Side-chain requirements for a minibinder against the protein component of ribonuclease P

A binder for this site on the ribonuclease P protein component from Actinomycetes must cover a chemically mixed surface. Nonpolar side chains from a helix and its neighbouring strands lie among lysines, arginines and exposed backbone groups, and it is hard to bury the nonpolar part without stripping water from the polar one.

Target sequence: MLPKQHKFTSPTDFSRTIKRGRRAGSRTVVVHLNEPDAGATPAHQGGPRVGLIVSKAVGNAVLRHRTSRRLRHVLASLFDALPPTVDIVVRALPASGGASSADLERDLRKALRRLGALHE

The starting design is a helical minibinder of 72 residues: QEITEDDFLILLGILDQGDPIKAFEWFRKEFPTKDIFRRKYLSLRETFKKEGYEDDESVNEFFDLLEEYLNQ

Predicted structure:
């Protein structure tokens, strides 16, 4: 679903984003955001990179798969509005399993605005 | 001594991408002495059990790698 250039490629991508980044929460998601040194990473070839965490707290396998797909689609629609150098981890909260794509988008935008990342 | 929520989430993210070897590599790097590694392993095993991952193949393979390393 997401193009290769927008996927994390290393375990360090998750840990750096979560431990060194800033975070903002909403009803359905928590967003972690980090902007590594923009000129330094050969693996960062264009646009934002994203990792997802959809744990069993969200629900059963059907709900988790659906939530993951909805989040990936919403994130893909937001890439042009984000800095091209940012790394993002989106953690789905329990409420996300019952949330529509519109709810997830609203909450993602809210969290990203709080982090100062959305260009509007 | 106990694993943090952040460390648990990091490992979940790596394991969701389907690579227990990379999760093991991250864990070994993050907790490099065997004493710390063992304590974190015990804490993490309890956390994954409580979170309902007992039958997850990727999680189980990850724990097999941790246990193999501890037995060296």
């Amino acid at each position: 679903m997401l193009p290769k250039q927008h996927k994390f490629t290393s375990p360090t991508d998750f840990s750096r984003t979560i431990k060194r980044g800033r975070r903002a929460g909403s009803r359905t998601v928590v967003v972690h955001l980090n902007e590594p040194d923009a000129g330094a990473t050969p693996a960062h070839q264009g646009g934002p990179r994203v990792g997802l965490i959809v744990s069993k707290a969200v629900g059963n396998a059907v709900l988790r798969h659906r939530t993951s797909r909805r989040l990936r689609h919403v994130l893909a629609s937001l890439f042009d509005a984000l800095p091209p150098t940012v790394d993002i981890v989106v953690r789905a909260l329990p409420a996300s399993g019952g949330a529509s794509s519109a709810d997830l988008e609203r909450d993602l935008r809210k969290a990203l605005r709080r982090l100062g990342a959305l260009h509007e | 001594q106990e694993i943090t929520e952040d460390d648990f989430l990091i490992l979940l993210g790596i394991l969701d991408q389907g690579d227990p070897i990379k999760a093991f590599e991250w864990f070994r790097k993050e907790f490099p002495t065997k004493d710390i590694f063992r304590r974190k392993y015990l804490s993490l095993r309890e956390t994954f059990k409580k979170e309902g991952y007992e039958d997850d193949e990727s999680v189980n393979e990850f724990f097999d790698l941790l246990e193999e390393y501890l037995n060296q």

All structures and shifts in binding described here come from computation, not experiment. Each mutant is made from the running best and compared with it, and its changes are carried forward only where stated. Residues belong to the binder unless assigned to the target.

The first mutant is D16N/E57K. D16, in helix 1, grazes target L52, while E57, in helix 4, has no lasting contact with the target. With these changes, predicted binding improves, and the mutant becomes the running best. N16 hydrogen bonds to the backbone of target V54, plausibly because an amide can donate a bond where a carboxylate cannot. Nearby, I14 moves from target P11 to target F14, and E5 loses its salt bridge to target R91. K57 stays off the interface, but the two contributions cannot be separated.

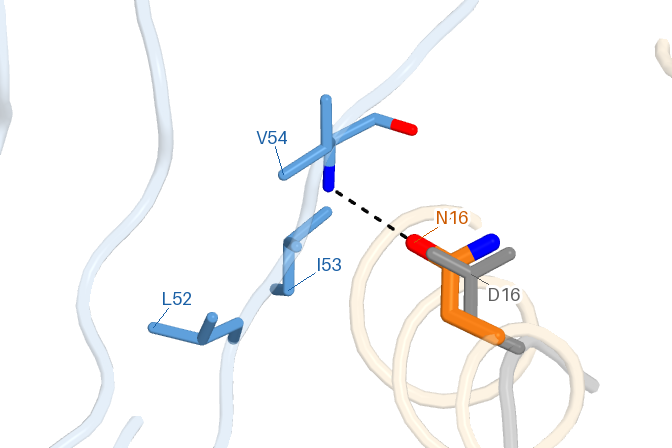
D16N beside target L52, I53 and V54, with the old side chain in gray, the new one in orange and target residues in blue. Here and below, any dashes link polar atoms that lie close in one sampled model; the text follows the consensus of the predictions, so the two can differ.

D64G removes a helix 4 side chain that does not engage the target. Introducing it gives no appreciable shift in predicted binding. G64 makes no contact either, which probably explains the indifference.

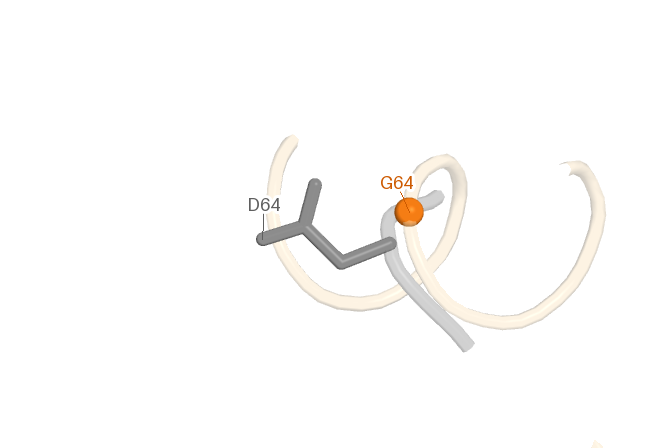
D64G, with no target residue near enough to draw.

R28K exchanges basic residues at a helix 2 position with no stable target partner. The likely effect is that binding gets neither stronger nor weaker. K28 keeps the charge and likewise stays out of the interface.

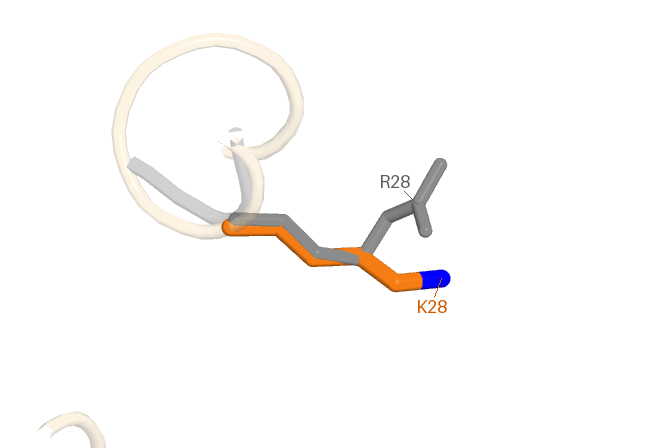
R28K, with no target residue in drawing range.

Q17R replaces a helix 1 glutamine that rests against target F14. What this does to the binder is lower its computed affinity. R17 keeps that contact and adds both packing and a hydrogen bond to the backbone at target F8. However, K22 and W26 lose hydrogen bonds to target T9 and S15, respectively, suggesting that arginine is accommodated at the expense of helix 2.

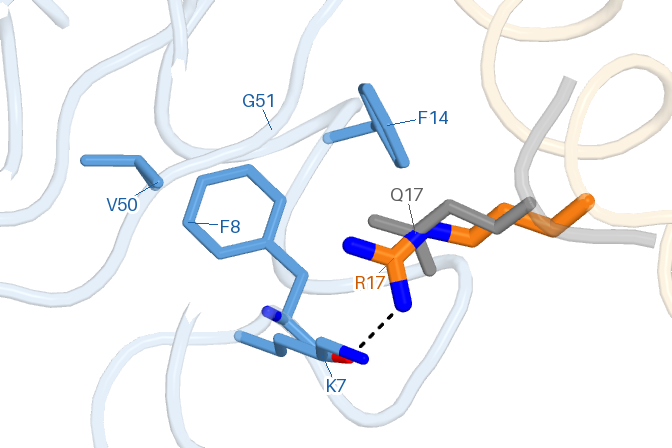
Q17R among target K7, F8, F14, V50 and G51.

N16Q/K22A alters two residues that bond to target backbone: N16 to target V54, and K22, in helix 2, to target T9. K22 also lies against target P11. The pair appears to have little effect on modelled binding. Q16 preserves its bond, while A22 retains only the packing, so the lysine's bond may be dispensable in this setting.

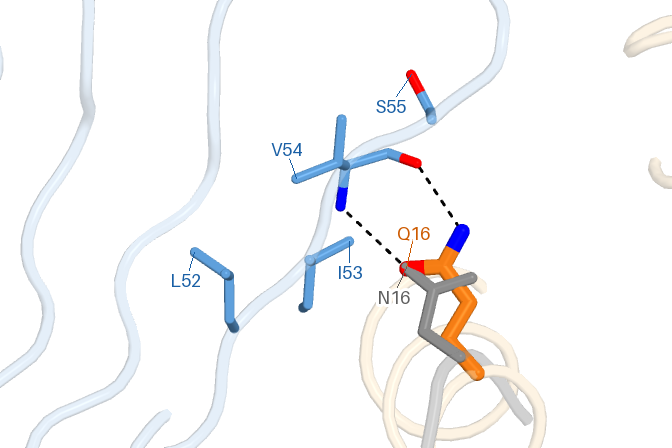
N16Q alongside target L52, I53, V54 and S55.

Q17I puts a branched hydrocarbon in place of the glutamine beside target F14. Built from the running best, this variant is predicted to be the weaker binder. I17 touches target F8, T9, S10 and F14, but N16 loses its backbone bond and L12 leaves target S55. As with arginine, local gains seem to disturb the fit elsewhere.

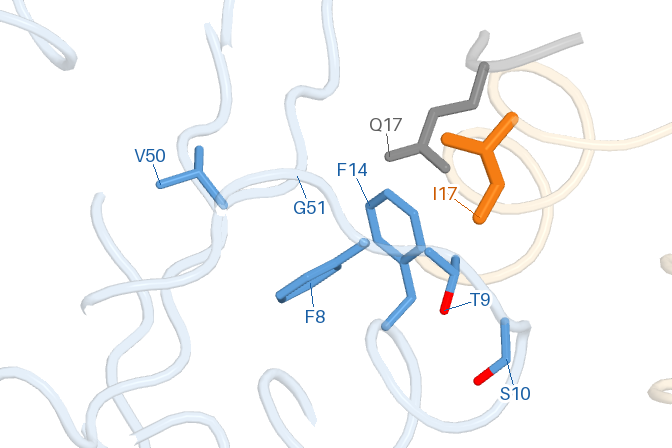
Q17I with target F8, T9, S10 and F14.

I10H changes a helix 1 residue nestled among target F14, S15, I18 and K19. With I10H, predicted binding weakens sharply. No reliable bound arrangement emerges, so one can only infer that a polar, flat ring suits this position poorly.

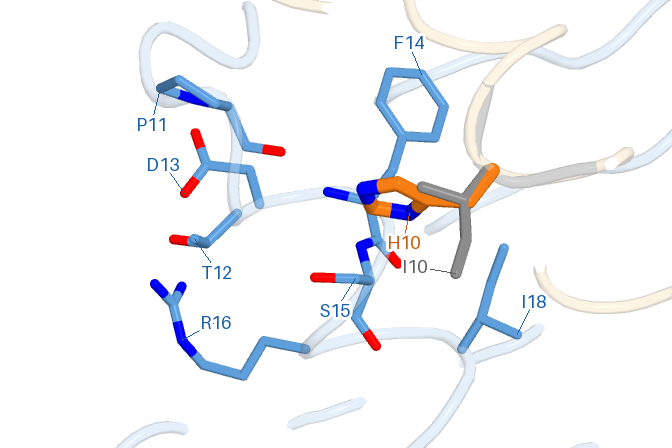
I10H laid onto the earlier design's pose, near target P11, F14, S15 and I18.

L9P/Y53F changes L9, which lies on target I53 and R91, and the loop residue Y53, which leans on target K56 and bonds to its backbone. Introducing the pair gives a steep decline in predicted binding, and the complex cannot be modelled with confidence. Proline may distort helix 1, and phenylalanine lacks tyrosine's hydroxyl; either could be responsible.

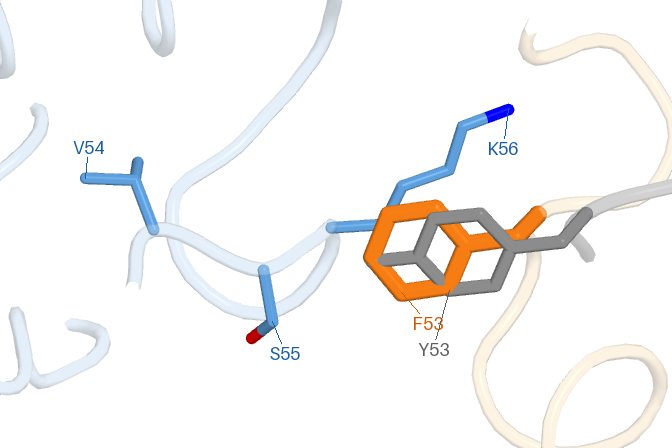
Y53F beside target V54, S55 and K56.

I10V/L66M shortens the isoleucine facing target F14, S15, I18 and K19, and alters a helix 4 residue outside the interface. Binding is expected to stay about the same. V10 keeps all those partners except target K19, and M66 gains none. A smaller branched hydrocarbon seems sufficient at position 10.

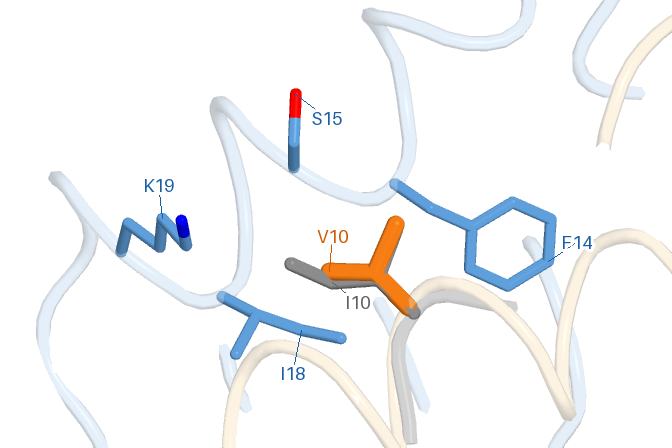
I10V against target F14, S15, I18 and K19.

E25Y/E30Q removes two acids from helix 2: E25 only brushes target P11, whereas E30 forms a salt bridge with target K19. Their effect on the binder is a much lower computed affinity. Neither new residue holds a target contact, and W26 loses its hydrogen bond to target S15. The missing salt bridge is a plausible cause, although E25Y may contribute.

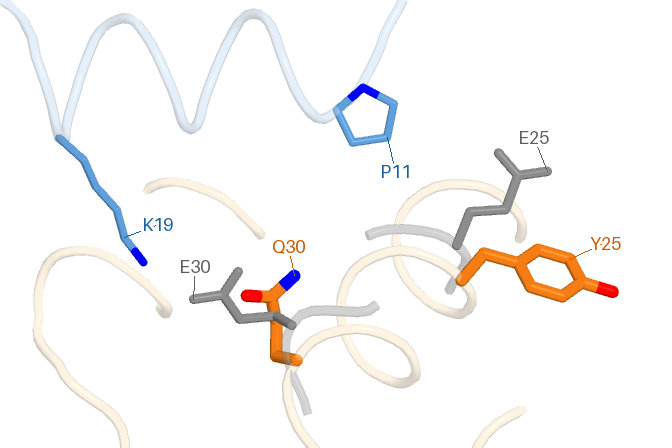
E30Q and E25Y with target P11 and K19.

I10R places a long cation where isoleucine meets target F14, S15, I18 and K19. It appears to impair modelled binding severely. R10 reaches target P11 and bonds to target S15, but D6 and D7 lose their salt bridges to target R23 and K19. Like histidine, arginine may be too bulky and polar here, with its charge an added burden.

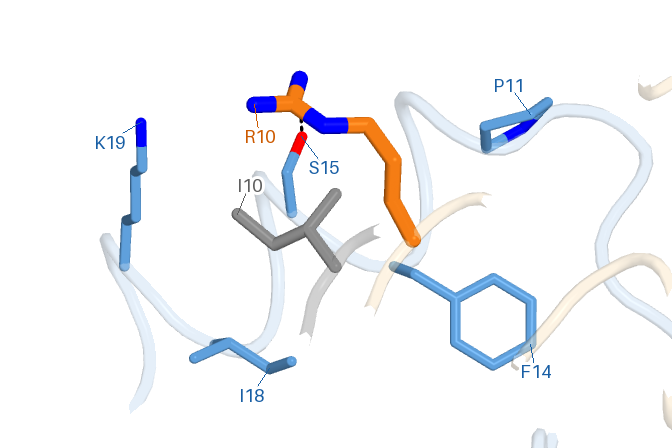
I10R among target P11, F14, S15, I18 and K19.

E5D/G13H changes two lightly engaged helix 1 residues, E5 near target R91 and G13 near target F14, L52 and I53. The resulting variant is predicted to be by far the weaker binder. D5 forms a salt bridge with target R91, H13 meets target F14, and E51 gains contacts, yet L12 leaves target I53 and N16 loses its backbone bond. A ring at position 13 may wedge the helix out of place, though this mutant does not isolate it.

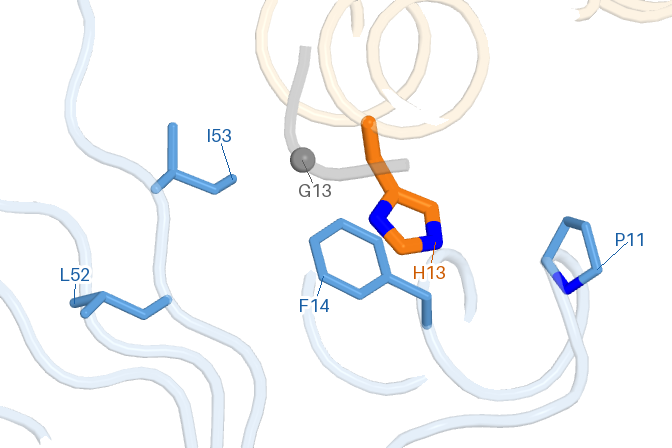
G13H with target P11, F14, L52 and I53.

E30D shortens the acid paired with target K19 by one methylene. With this change, predicted binding weakens greatly. D30 scarcely reaches the lysine, and W26 again loses its bond to target S15. Together with the E30Q-containing mutant, this suggests that the position needs reach as well as charge.

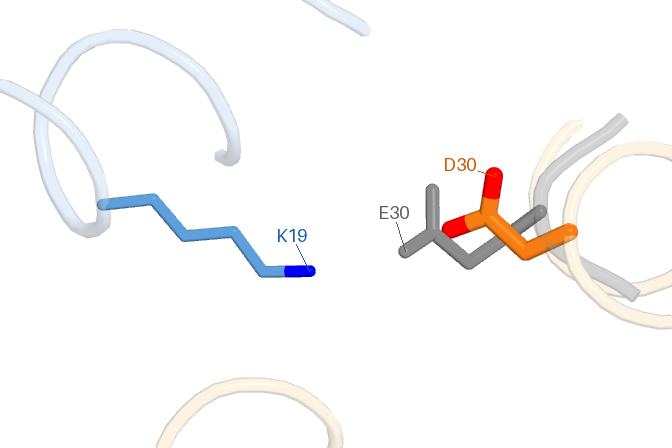
E30D and target K19.

I10Y/G52W puts aromatic rings in place of the isoleucine on the target helix and a loop glycine whose backbone bonds to target K56. Introducing both gives a large decline in computed binding, with no dependable placement of the binder. Crowding at position 10 would fit the earlier mutants, but losing the flexible glycine could also matter.

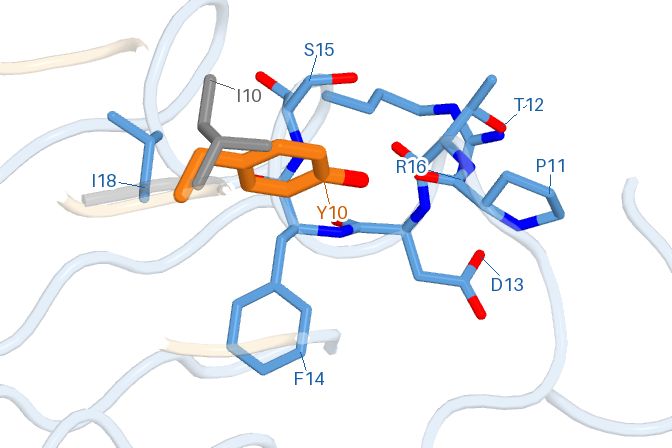
I10Y laid onto the earlier design's pose, near target P11, F14, S15 and I18.

I14T makes a helix 1 residue that contacts target F14 smaller and more polar. The likely effect is that binding gets stronger, and this mutant becomes the running best. T14 and I10 both settle against target P11, Q17 bonds to the backbone of target F8, and D55 forms a salt bridge with target K56. In exchange, I10 leaves target I18 and K19, and D6 parts from target R23. The smaller side chain may let the helix seat more favorably.

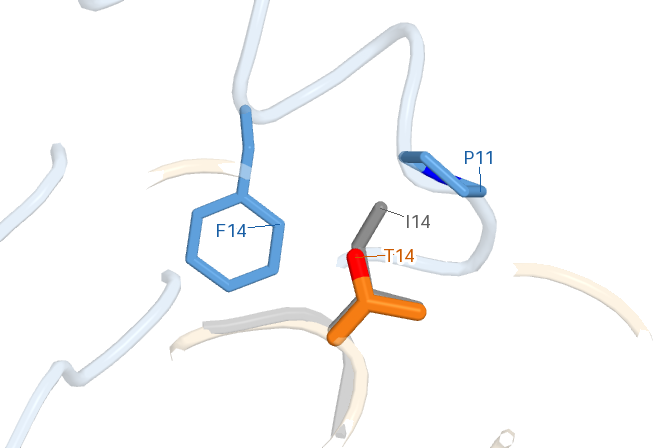
I14T beside target P11 and F14.

I10V/K50S trims I10, now on target P11, F14 and S15, and replaces a helix 3 lysine that has no regular partner. The pair leaves the binder's predicted affinity essentially unchanged. V10 holds the same contacts and S50 makes none, again suggesting that valine can stand in for isoleucine.

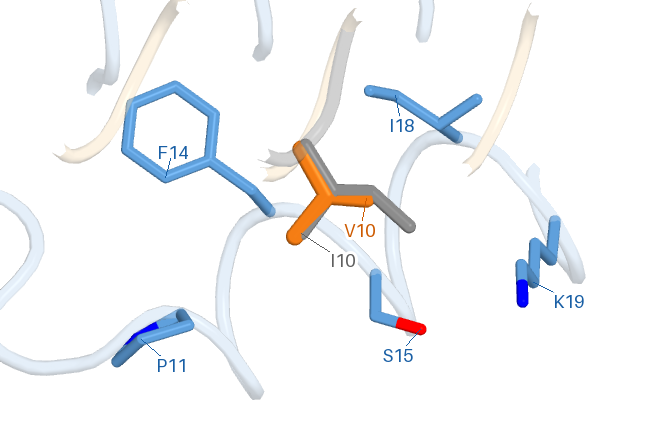
I10V with target P11, F14, S15, I18 and K19.

A23V enlarges a helix 2 residue in marginal contact with target P11. It appears to impair computed binding heavily. V23 still only skims the proline, while N16 and K22 lose their bonds to target backbone. Its own contacts do not explain the loss; the added bulk may disturb packing between the binder's helices.

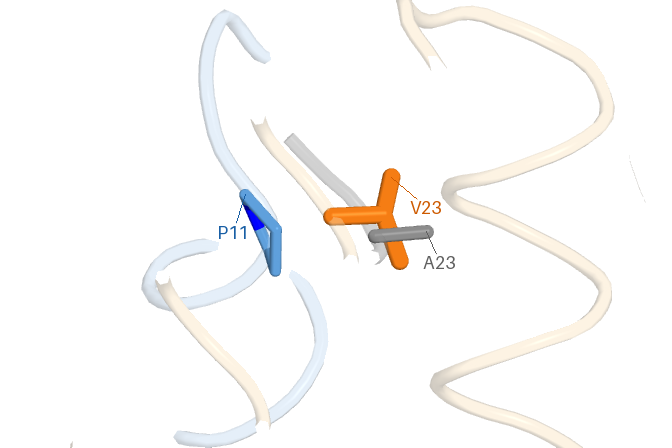
A23V near target P11.

L9G/K22Y removes the leucine covering target I53 and R91 and replaces the lysine that meets target T9 and P11. Against the running best, this variant is expected to be a much weaker binder. G9 hardly reaches its partners, and Y22 keeps the proline contact without the hydrogen bond. Because an earlier mutant tolerated losing that bond, suspicion falls on L9G, although tyrosine's bulk cannot be excluded.

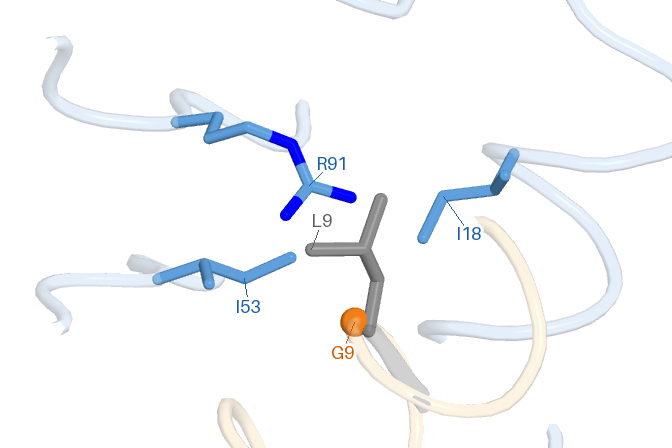
L9G with target I18, I53 and R91.

G13I adds a side chain where glycine lies close to target F14, L52 and I53. With G13I, predicted binding weakens markedly. I13 contacts target F14, I53 and V89, but L12 loses target I53 and S55, and I10 loses target P11. As in the histidine-containing mutant, filling this space seems to prevent the close approach of helix 1.

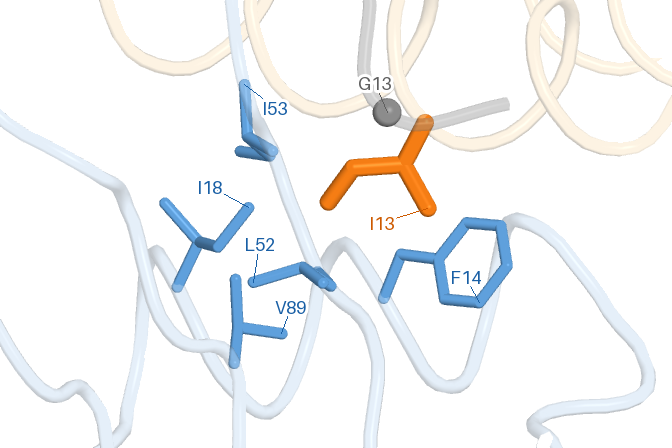
G13I among target F14, I18, L52, I53 and V89.

The best design overall carries D16N, E57K and I14T. It is predicted to bind far better than the starting design, and its interface is modelled with confidence.

Final sequence: QEITEDDFLILLGTLNQGDPIKAFEWFRKEFPTKDIFRRKYLSLRETFKKEGYEDDKSVNEFFDLLEEYLNQ

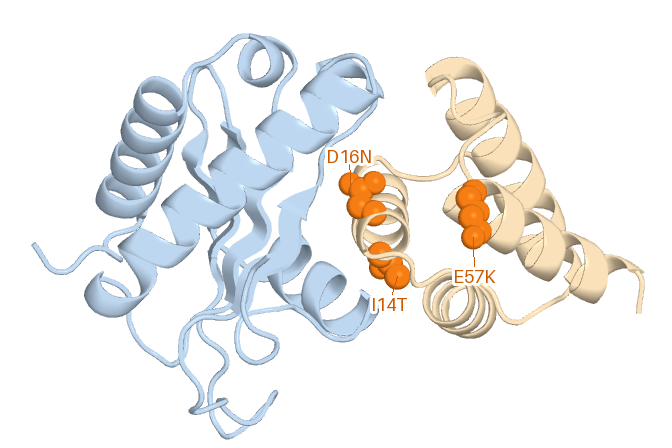
The final complex, with the target in pale blue, the binder in pale orange and side chains that differ from the start as orange spheres.

The predictions favor a binder whose first helix lies close to the target and presents modestly sized side chains. L9 and L12 cover target I53, isoleucine or valine at position 10 meets the target helix, glycine leaves room at position 13, and threonine is preferred to isoleucine at position 14. Amides at positions 16 and 17 bond to the backbone of target V54 and F8, while K22 and W26 rest on target P11.

Around this centre, the favored design pairs acids with the target's lysines: D7 and a full-length E30 with target K19, and D55 with target K56, which G52 and Y53 also hold. The models argue against bulk at positions 10, 13 and 23, arginine or isoleucine at position 17, and a shorter acid at position 30. Less directly, they also argue against neutralizing E30 or placing proline or glycine at position 9. On this surface, a side chain that gains contacts of its own is often predicted to cost more by displacing its neighbours.